Mutating an antibody Fv against YajA

The target is the YajA protein from Pseudomonadota.

Target sequence: MKSKPTPEQVKAARIAAGLSLKEAADTFGYQLNSWQMKESAGKASRSLSIGEYEYLLLLANQHPEYKIVKK

Starting Fv, numbered sequentially along each chain: VH: QVQLVQSGPEVKKPGASVKVSCKASGYNITKYSMSWVRQAPGQGLEWLGWIIPSNGNTNYAQKFQGRVTMTTDTSTSTASMELRSLRSDDTAVYYCARRQGPPYLTTAALLNFALDPWGQGTLVTVSS VL: DIQMTQSPVSLSASVGDRVTITCRASQSIERILNWYQQKPGRAPKLLIYYTDKLQTGGPSRFSGRGSETEFSLTISSLQPEDFATYYCQQYFGRRITFGQGTKLEIK

The two are predicted to dock like this:
Amino acid sequence: MKSKPTPEQVKAARIAAGLSLKEAADTFGYQLNSWQMKESAGKASRSLSIGEYEYLLLLANQHPEYKIVKK
Amino acid sequence: QVQLVQSGPEVKKPGASVKVSCKASGYNITKYSMSWVRQAPGQGLEWLGWIIPSNGNTNYAQKFQGRVTMTTDTSTSTASMELRSLRSDDTAVYYCARRQGPPYLTTAALLNFALDPWGQGTLVTVSS
Amino acid sequence: DIQMTQSPVSLSASVGDRVTITCRASQSIERILNWYQQKPGRAPKLLIYYTDKLQTGGPSRFSGRGSETEFSLTISSLQPEDFATYYCQQYFGRRITFGQGTKLEIK
């Protein structure tokens, strides 16, 4: 997994994680509008970084290699 | 053609455990997660959990936490669900169903996380 | 967990009728809802995903709509093969839930 996610990938991963748009923004330290841009094509796009996407996949229990557990 | 074929019916006593198997064919089991859903006689559908075969990650419904274990054997393309401490209200048809979309979303233009296809179902009867 | 409430629980209709089945979520699920059809003695079959997208090979008389908490499935002109039980299913959270089902019977 070596490229930044597309807006559609970000949206799908957020949905799989069970996060609202605001919950996702809060979780990753973004303003809501900034998060919405990560899921929207055709704007001055700022995708999630590769590391941020990896964490979102972990939250979604969708990561191919790793899982997270609460302490 | 994608198929899910489940093990045969089971009759169990209260307190016992049951293990239902689901053999996949026609696709690579490591590419998709597998859900288990049950249906009590005359009742609706109830989700038990899912498993991601490539890494063994699971997500169980809260009602079944501590009583259910889902596993896969990728060498035989088989998913299994074990339900422990059976009660009479666990009598149901148990289905395996493939969740569409890749588990790590590498091609996830897809918002299709629906269950397709389903296995034929396995009747588990719990009676004294 | 997110509760899904279908209405009606059962419904009688005639071939050719237009039928609408509704599904309400206890909290917003955006548009993250599927519909399944189940005939007696058979496994459920995917009909509609993501609120309004018809599964490949599905009949065009089926349509879905809705968002947030209110959703519906419409069959524009009932056919004999449409008499079945229909389930909505959310996948917004980490845990899937189904509506209780709507049984559609021939009048």

Every structure and binding effect described here is predicted by computation, and none is measured.

Design 1. Leucine in place of VL Ile32, with glutamate in place of VL Phe92, makes predicted binding weaker. In the parent, here the starting Fv, Ile32 rests against target Ile15 and Phe92 against target Ser20. The mutant cannot be placed reliably on the target. Reshaping one hydrophobic contact and putting a charge at the other may both cost something, but their effects cannot be separated.

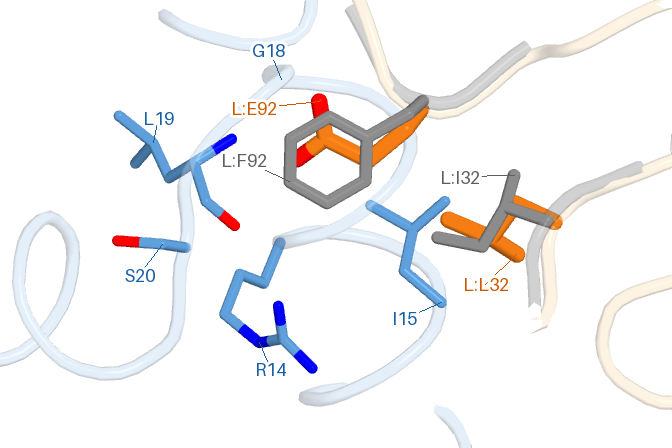
VL Leu32 and Glu92 overlaid on the parent's pose near target Ile15 and Ser20, with old side chains gray, new ones orange and target residues blue. The close-ups each come from a single predicted structure, whose polar contacts are dashed; the text counts only contacts that most of the models share.

Design 2. With tyrosine in place of VH Ala108, predicted affinity worsens. This CDR-H3 alanine only grazes Ala12 in a target helix, and the mutant has no dependable binding pose. A large aromatic ring may not fit where a methyl group sits.

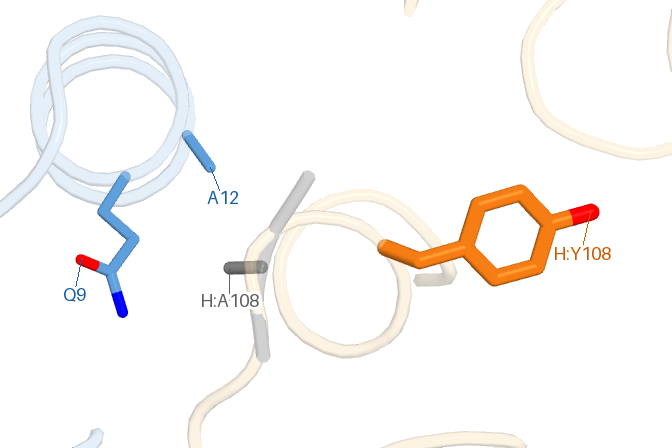
Tyrosine in place of VH Ala108, with target Gln9 and Ala12.

Design 3. Proline in place of VH Asn59, alanine in place of VH Leu111 and arginine in place of VL Tyr91 together likely disfavor complex formation. Leu111 lies against target Lys11 and Ala12, while Asn59 and Tyr91 brush target Asn61 and Ile15, respectively. The mutant's placement is uncertain. A constrained backbone, lost hydrophobic surface or a new charge could each be responsible.

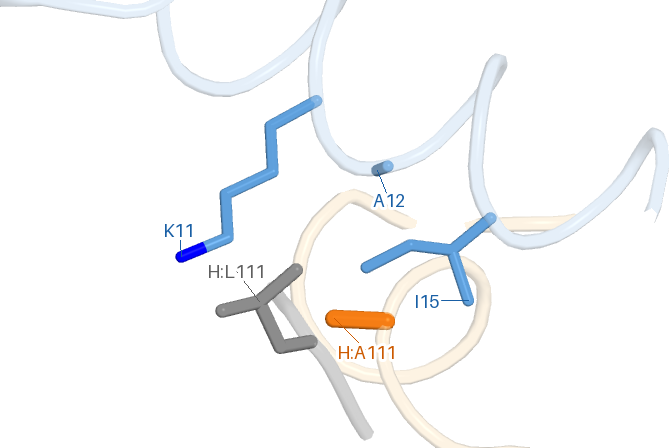
Alanine in place of VH Leu111, with target Lys11, Ala12 and Ile15.

Design 4. Lysine in place of VL Glu30 brings predicted binding down relative to the parent. Glu30, in CDR-L1, forms a salt bridge with target Arg14. Lysine cannot make that pairing and would bring like charges together, which plausibly explains why no trustworthy pose emerges.

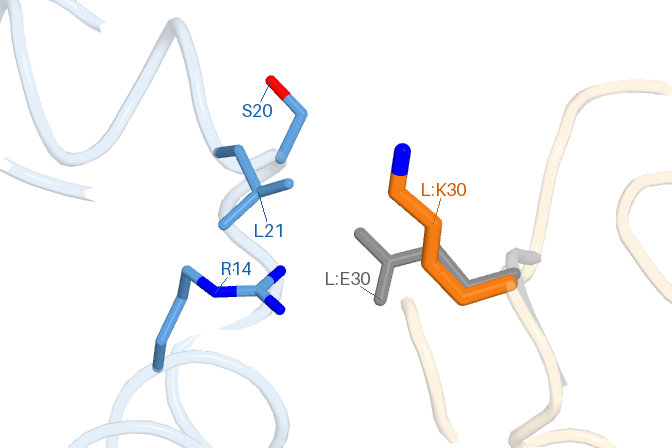
VL Lys30, replacing glutamate, overlaid on the parent's pose near target Arg14.

Design 5. Valine in place of VH Leu111 leaves predicted binding about as it is. The shorter side chain gives up leucine's contact with target Lys11 and Ala12 and finds no lasting replacement, so that contact appears to contribute little. The starting Fv remains the parent.

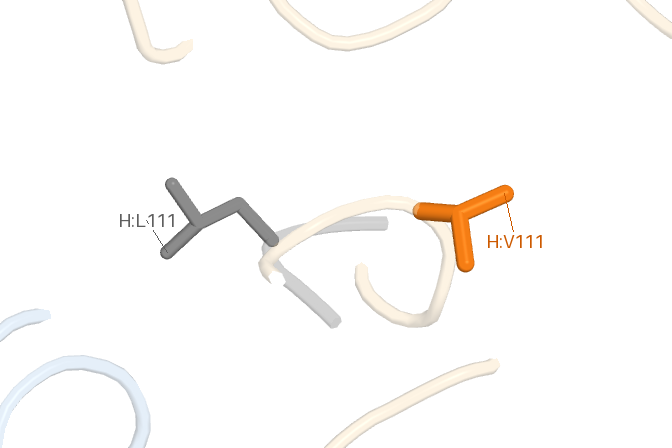
Valine in place of VH Leu111, with the parent overlaid on the new pose and no target residue near enough to draw.

Design 6. For the Fv carrying serine in place of VH Asn55 and glycine in place of VH Pro103, modelled association is favored over the parent. Position 55 trades a hydrogen bond to the backbone of target His63 for contact with target Pro64, and position 103 loses its light touch on target Gln62. Meanwhile, VH Asn57 picks up a hydrogen bond to the His63 backbone, and VH Asn59 gains one to target Asn61. CDR-H2 may sit better against this target loop, though neither mutation can be credited alone. Both are carried forward.

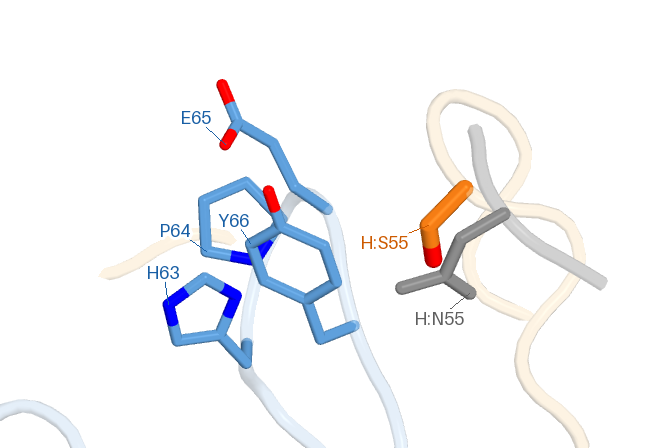
Serine in place of VH Asn55, with target His63, Pro64, Glu65 and Tyr66.

Design 7. Leucine in place of VH Ile52 makes predicted binding much stronger. Both side chains lie against target Gln62, but VH Asn57 now gains a hydrogen bond to the backbone of target Tyr66, while VL Arg94 loses contact with target Ala60. Leucine branches farther from the backbone than isoleucine, which may let CDR-H2 settle into a better hydrogen-bonding geometry. This design becomes the parent.

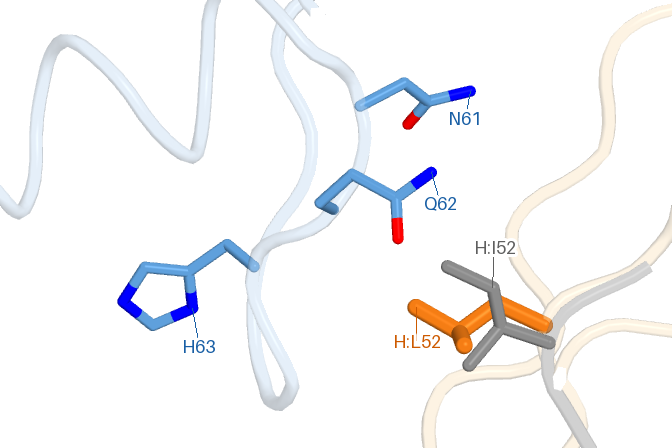
Leucine in place of VH Ile52, with target Asn61, Gln62 and His63.

Design 8. With proline in place of VH Ser55, computed affinity falls. Proline keeps the contact with target Pro64, but VH Asn57 loses its bond to the target Tyr66 backbone. Packing is also lost between VH Asn59 and target Asn61, and between VH Phe113 and target Ala16. The rigid ring probably distorts CDR-H2, so serine stays.

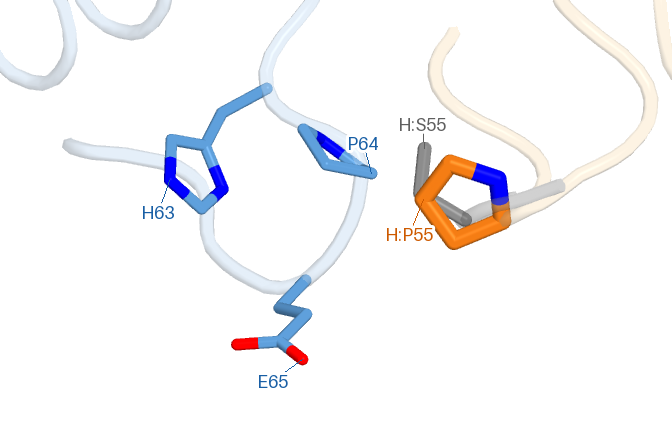
Proline in place of VH Ser55, with target His63, Pro64 and Glu65.

Design 9. Aspartate in place of VH Asn57, tyrosine in place of VL Glu30 and glutamine in place of VL Tyr50 likely disfavor complex formation by a wide margin. The model finds no reliable pose. In the parent, Asn57 hydrogen-bonds to target Asn61 and the Tyr66 backbone, and aspartate lacks its side-chain hydrogen-bond donor. Tyrosine at 30 cannot form the salt bridge with target Arg14, and the original Tyr50 only skims target Lys11. How the loss divides among the three is unknown.

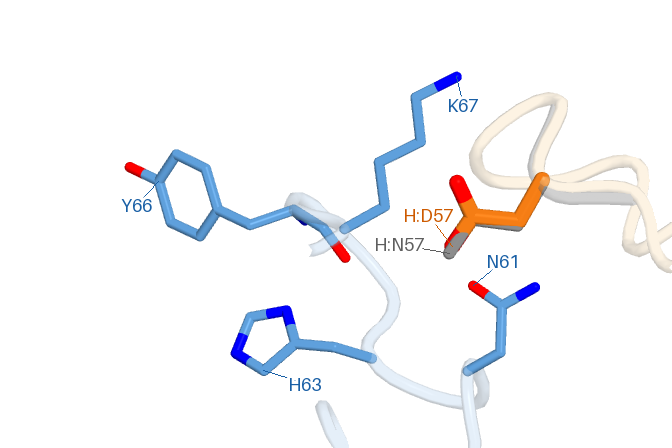
VH Asp57, replacing asparagine, overlaid on the parent's pose near target Asn61, His63, Tyr66 and Lys67.

Design 10. Isoleucine in place of VH Thr58, valine in place of VH Asn59 and methionine in place of VH Leu110 put predicted binding below the parent's. Position 58 keeps its hydrogen bond to target Asn61, which comes from the backbone. Valine cannot reproduce Asn59's bond to that same residue and hardly reaches it. Leu110's packing against target Glu8 and Gln9 gives way to glancing contact with Glu8 and Ala12. Either loss could matter.

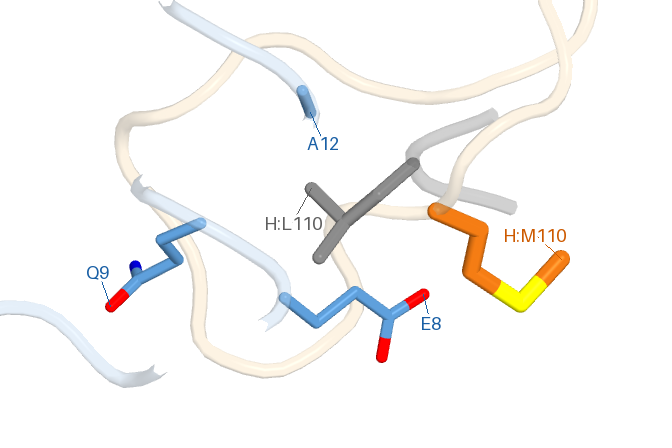
Methionine in place of VH Leu110, with target Glu8, Gln9 and Ala12.

Design 11. Alanine in place of VH Ser54, proline in place of VH Asn57 and glycine in place of VH Thr58 greatly weaken predicted binding. Pro57 still meets target Lys67 but loses the hydrogen bonds to target Asn61 and Tyr66, and Gly58 no longer holds Asn61. Ala54 and VH Tyr104 gain contact with target Pro64 as VH Ser55 loses it, and VH Leu105 gains target Ala12 and Ala13. The added packing apparently cannot replace the polar network.

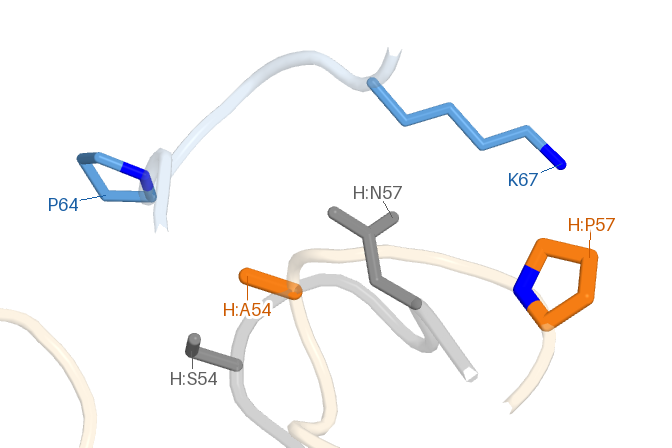
VH Ala54 and Pro57 near target Pro64 and Lys67, with the parent overlaid on the new pose.

Design 12. For the Fv carrying leucine in place of VH Asn57, modelled association is strongly disfavored relative to the parent. Leucine is close to asparagine in size but has no amide, and it keeps none of the contacts with target Asn61, Tyr66 or Lys67. VH Asn59 also lets go of Asn61, and VH Leu110 of target Glu8, although VH Leu105 gains target Leu57. This single mutation suggests that the amide anchors CDR-H2, consistent with designs 9 and 11.

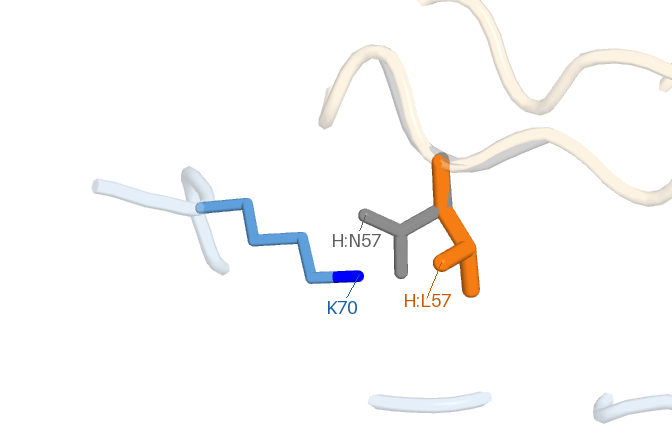
Leucine in place of VH Asn57 near target Lys70, with the parent overlaid on the new pose.

Design 13. Glutamine in place of VH Leu110, arginine in place of VL Glu30 and aspartate in place of VL Tyr50 make predicted binding much weaker. No convincing pose results. Leu110's packing against target Glu8 and Gln9 and Tyr50's faint contact with target Lys11 are both at stake. Arginine at 30 would face the like charge of target Arg14, echoing design 4, but it need not be the only cause.

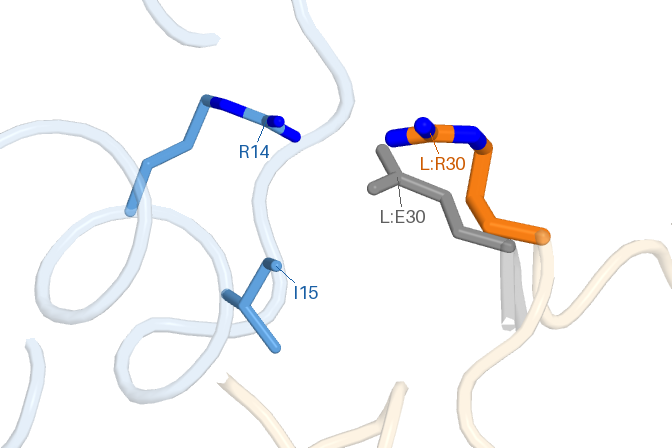
VL Arg30, replacing glutamate, overlaid on the parent's pose near target Arg14 and Ile15.

Design 14. With threonine in place of VL Tyr50, predicted affinity declines. The marginal contact with target Lys11 disappears, and VH Phe113 loses target Ala16. Such a small direct contact hardly explains the result, so the CDR-L2 ring may help support neighboring CDR-H3.

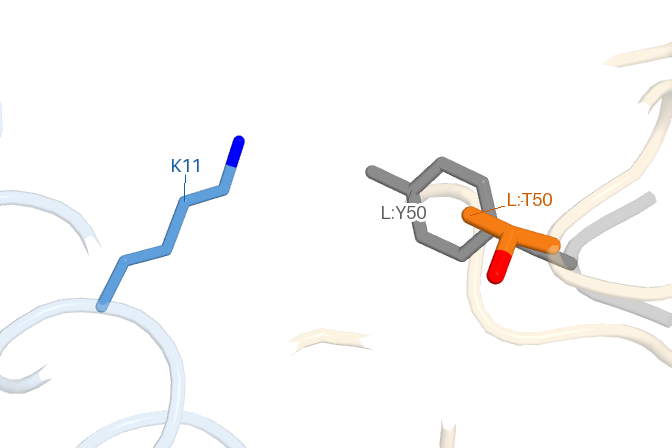
Threonine in place of VL Tyr50, with target Lys11.

Design 15. Arginine in place of VH Gln100, serine in place of VH Thr107 and leucine in place of VL Tyr91 together likely favor complex formation. Their own contacts do not explain why: before and after, position 100 has no persistent partner, 107 grazes target Glu8 and 91 grazes target Ile15. Elsewhere, VH Leu110 exchanges target Gln9 for Lys11, VL Glu30 gains target Ile15, VL Arg94 gains target Asn61, and VH Leu111 loses target Ala12. The effect may be an indirect adjustment of the loops. All three are carried forward.

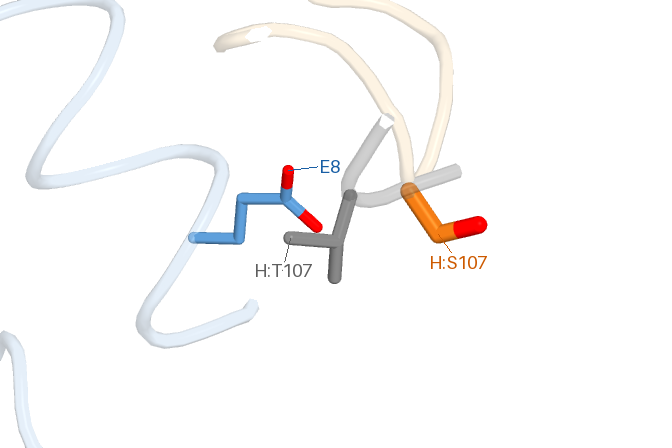
Serine in place of VH Thr107 near target Glu8, with the parent overlaid on the new pose.

Design 16. Tyrosine in place of VH Phe113 lowers predicted binding relative to the parent. Phenylalanine covers target Ala12, Ile15 and Ala16, whereas tyrosine holds none of them consistently, and VH Leu110 shifts from target Glu8 to Ile15. The added hydroxyl probably suits this nonpolar helix face poorly.

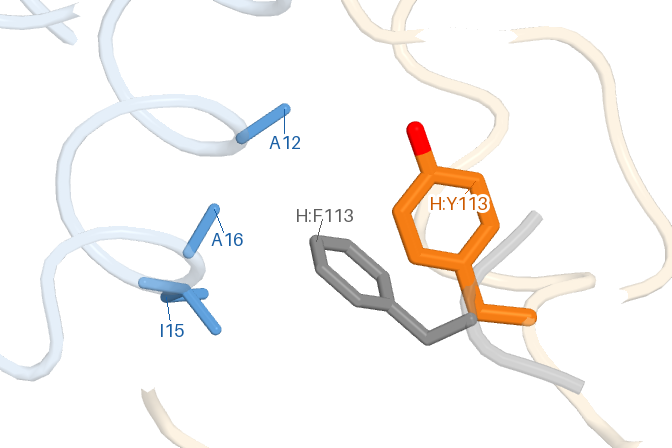
Tyrosine in place of VH Phe113, with target Ala12, Ile15 and Ala16.

Design 15 is the best overall, with a confidently modelled interface and much stronger predicted binding than the starting Fv. It carries VH Leu52, Ser55, Arg100, Gly103 and Ser107, and VL Leu91.

Final sequence: VH: QVQLVQSGPEVKKPGASVKVSCKASGYNITKYSMSWVRQAPGQGLEWLGWILPSSGNTNYAQKFQGRVTMTTDTSTSTASMELRSLRSDDTAVYYCARRRGPGYLTSAALLNFALDPWGQGTLVTVSS VL: DIQMTQSPVSLSASVGDRVTITCRASQSIERILNWYQQKPGRAPKLLIYYTDKLQTGGPSRFSGRGSETEFSLTISSLQPEDFATYYCQQLFGRRITFGQGTKLEIK

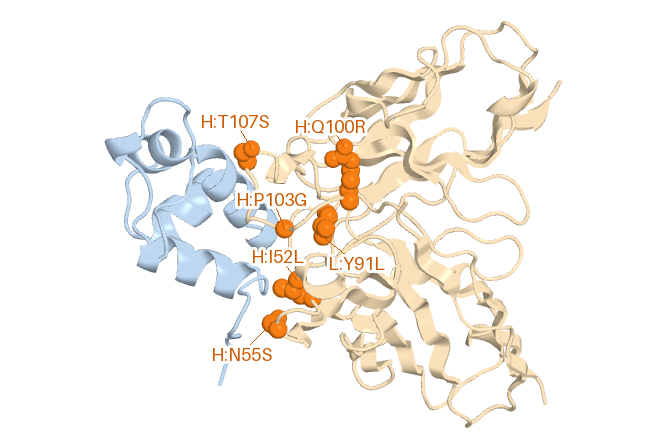
The final complex, with the target pale blue, the Fv pale orange and side chains that differ from the start as orange spheres.

Against the target loop from Asn61 to Lys67, the predictions favor a hydrogen-bonding CDR-H2. VH Asn57 is the clearest requirement, joined by Asn59 and the backbone of position 58. Leucine at VH 52 does much better than isoleucine, and serine at VH 55 does better than proline.

Against the target helix from Glu8 to Ala16, they favor nonpolar surface from VH Phe113, with VH Tyr104, VH Leu110, VL Ile32 and VL Phe92 adding packing in the final model. They also favor acidic VL Glu30 opposite target Arg14, and retaining VL Tyr50 despite its slight contact. VH 111 tolerates valine.

The changes to avoid, on these predictions, are removing the amide at VH 57, putting a positive charge at VL 30, and introducing proline at VH 55 or tyrosine at VH 108 or 113.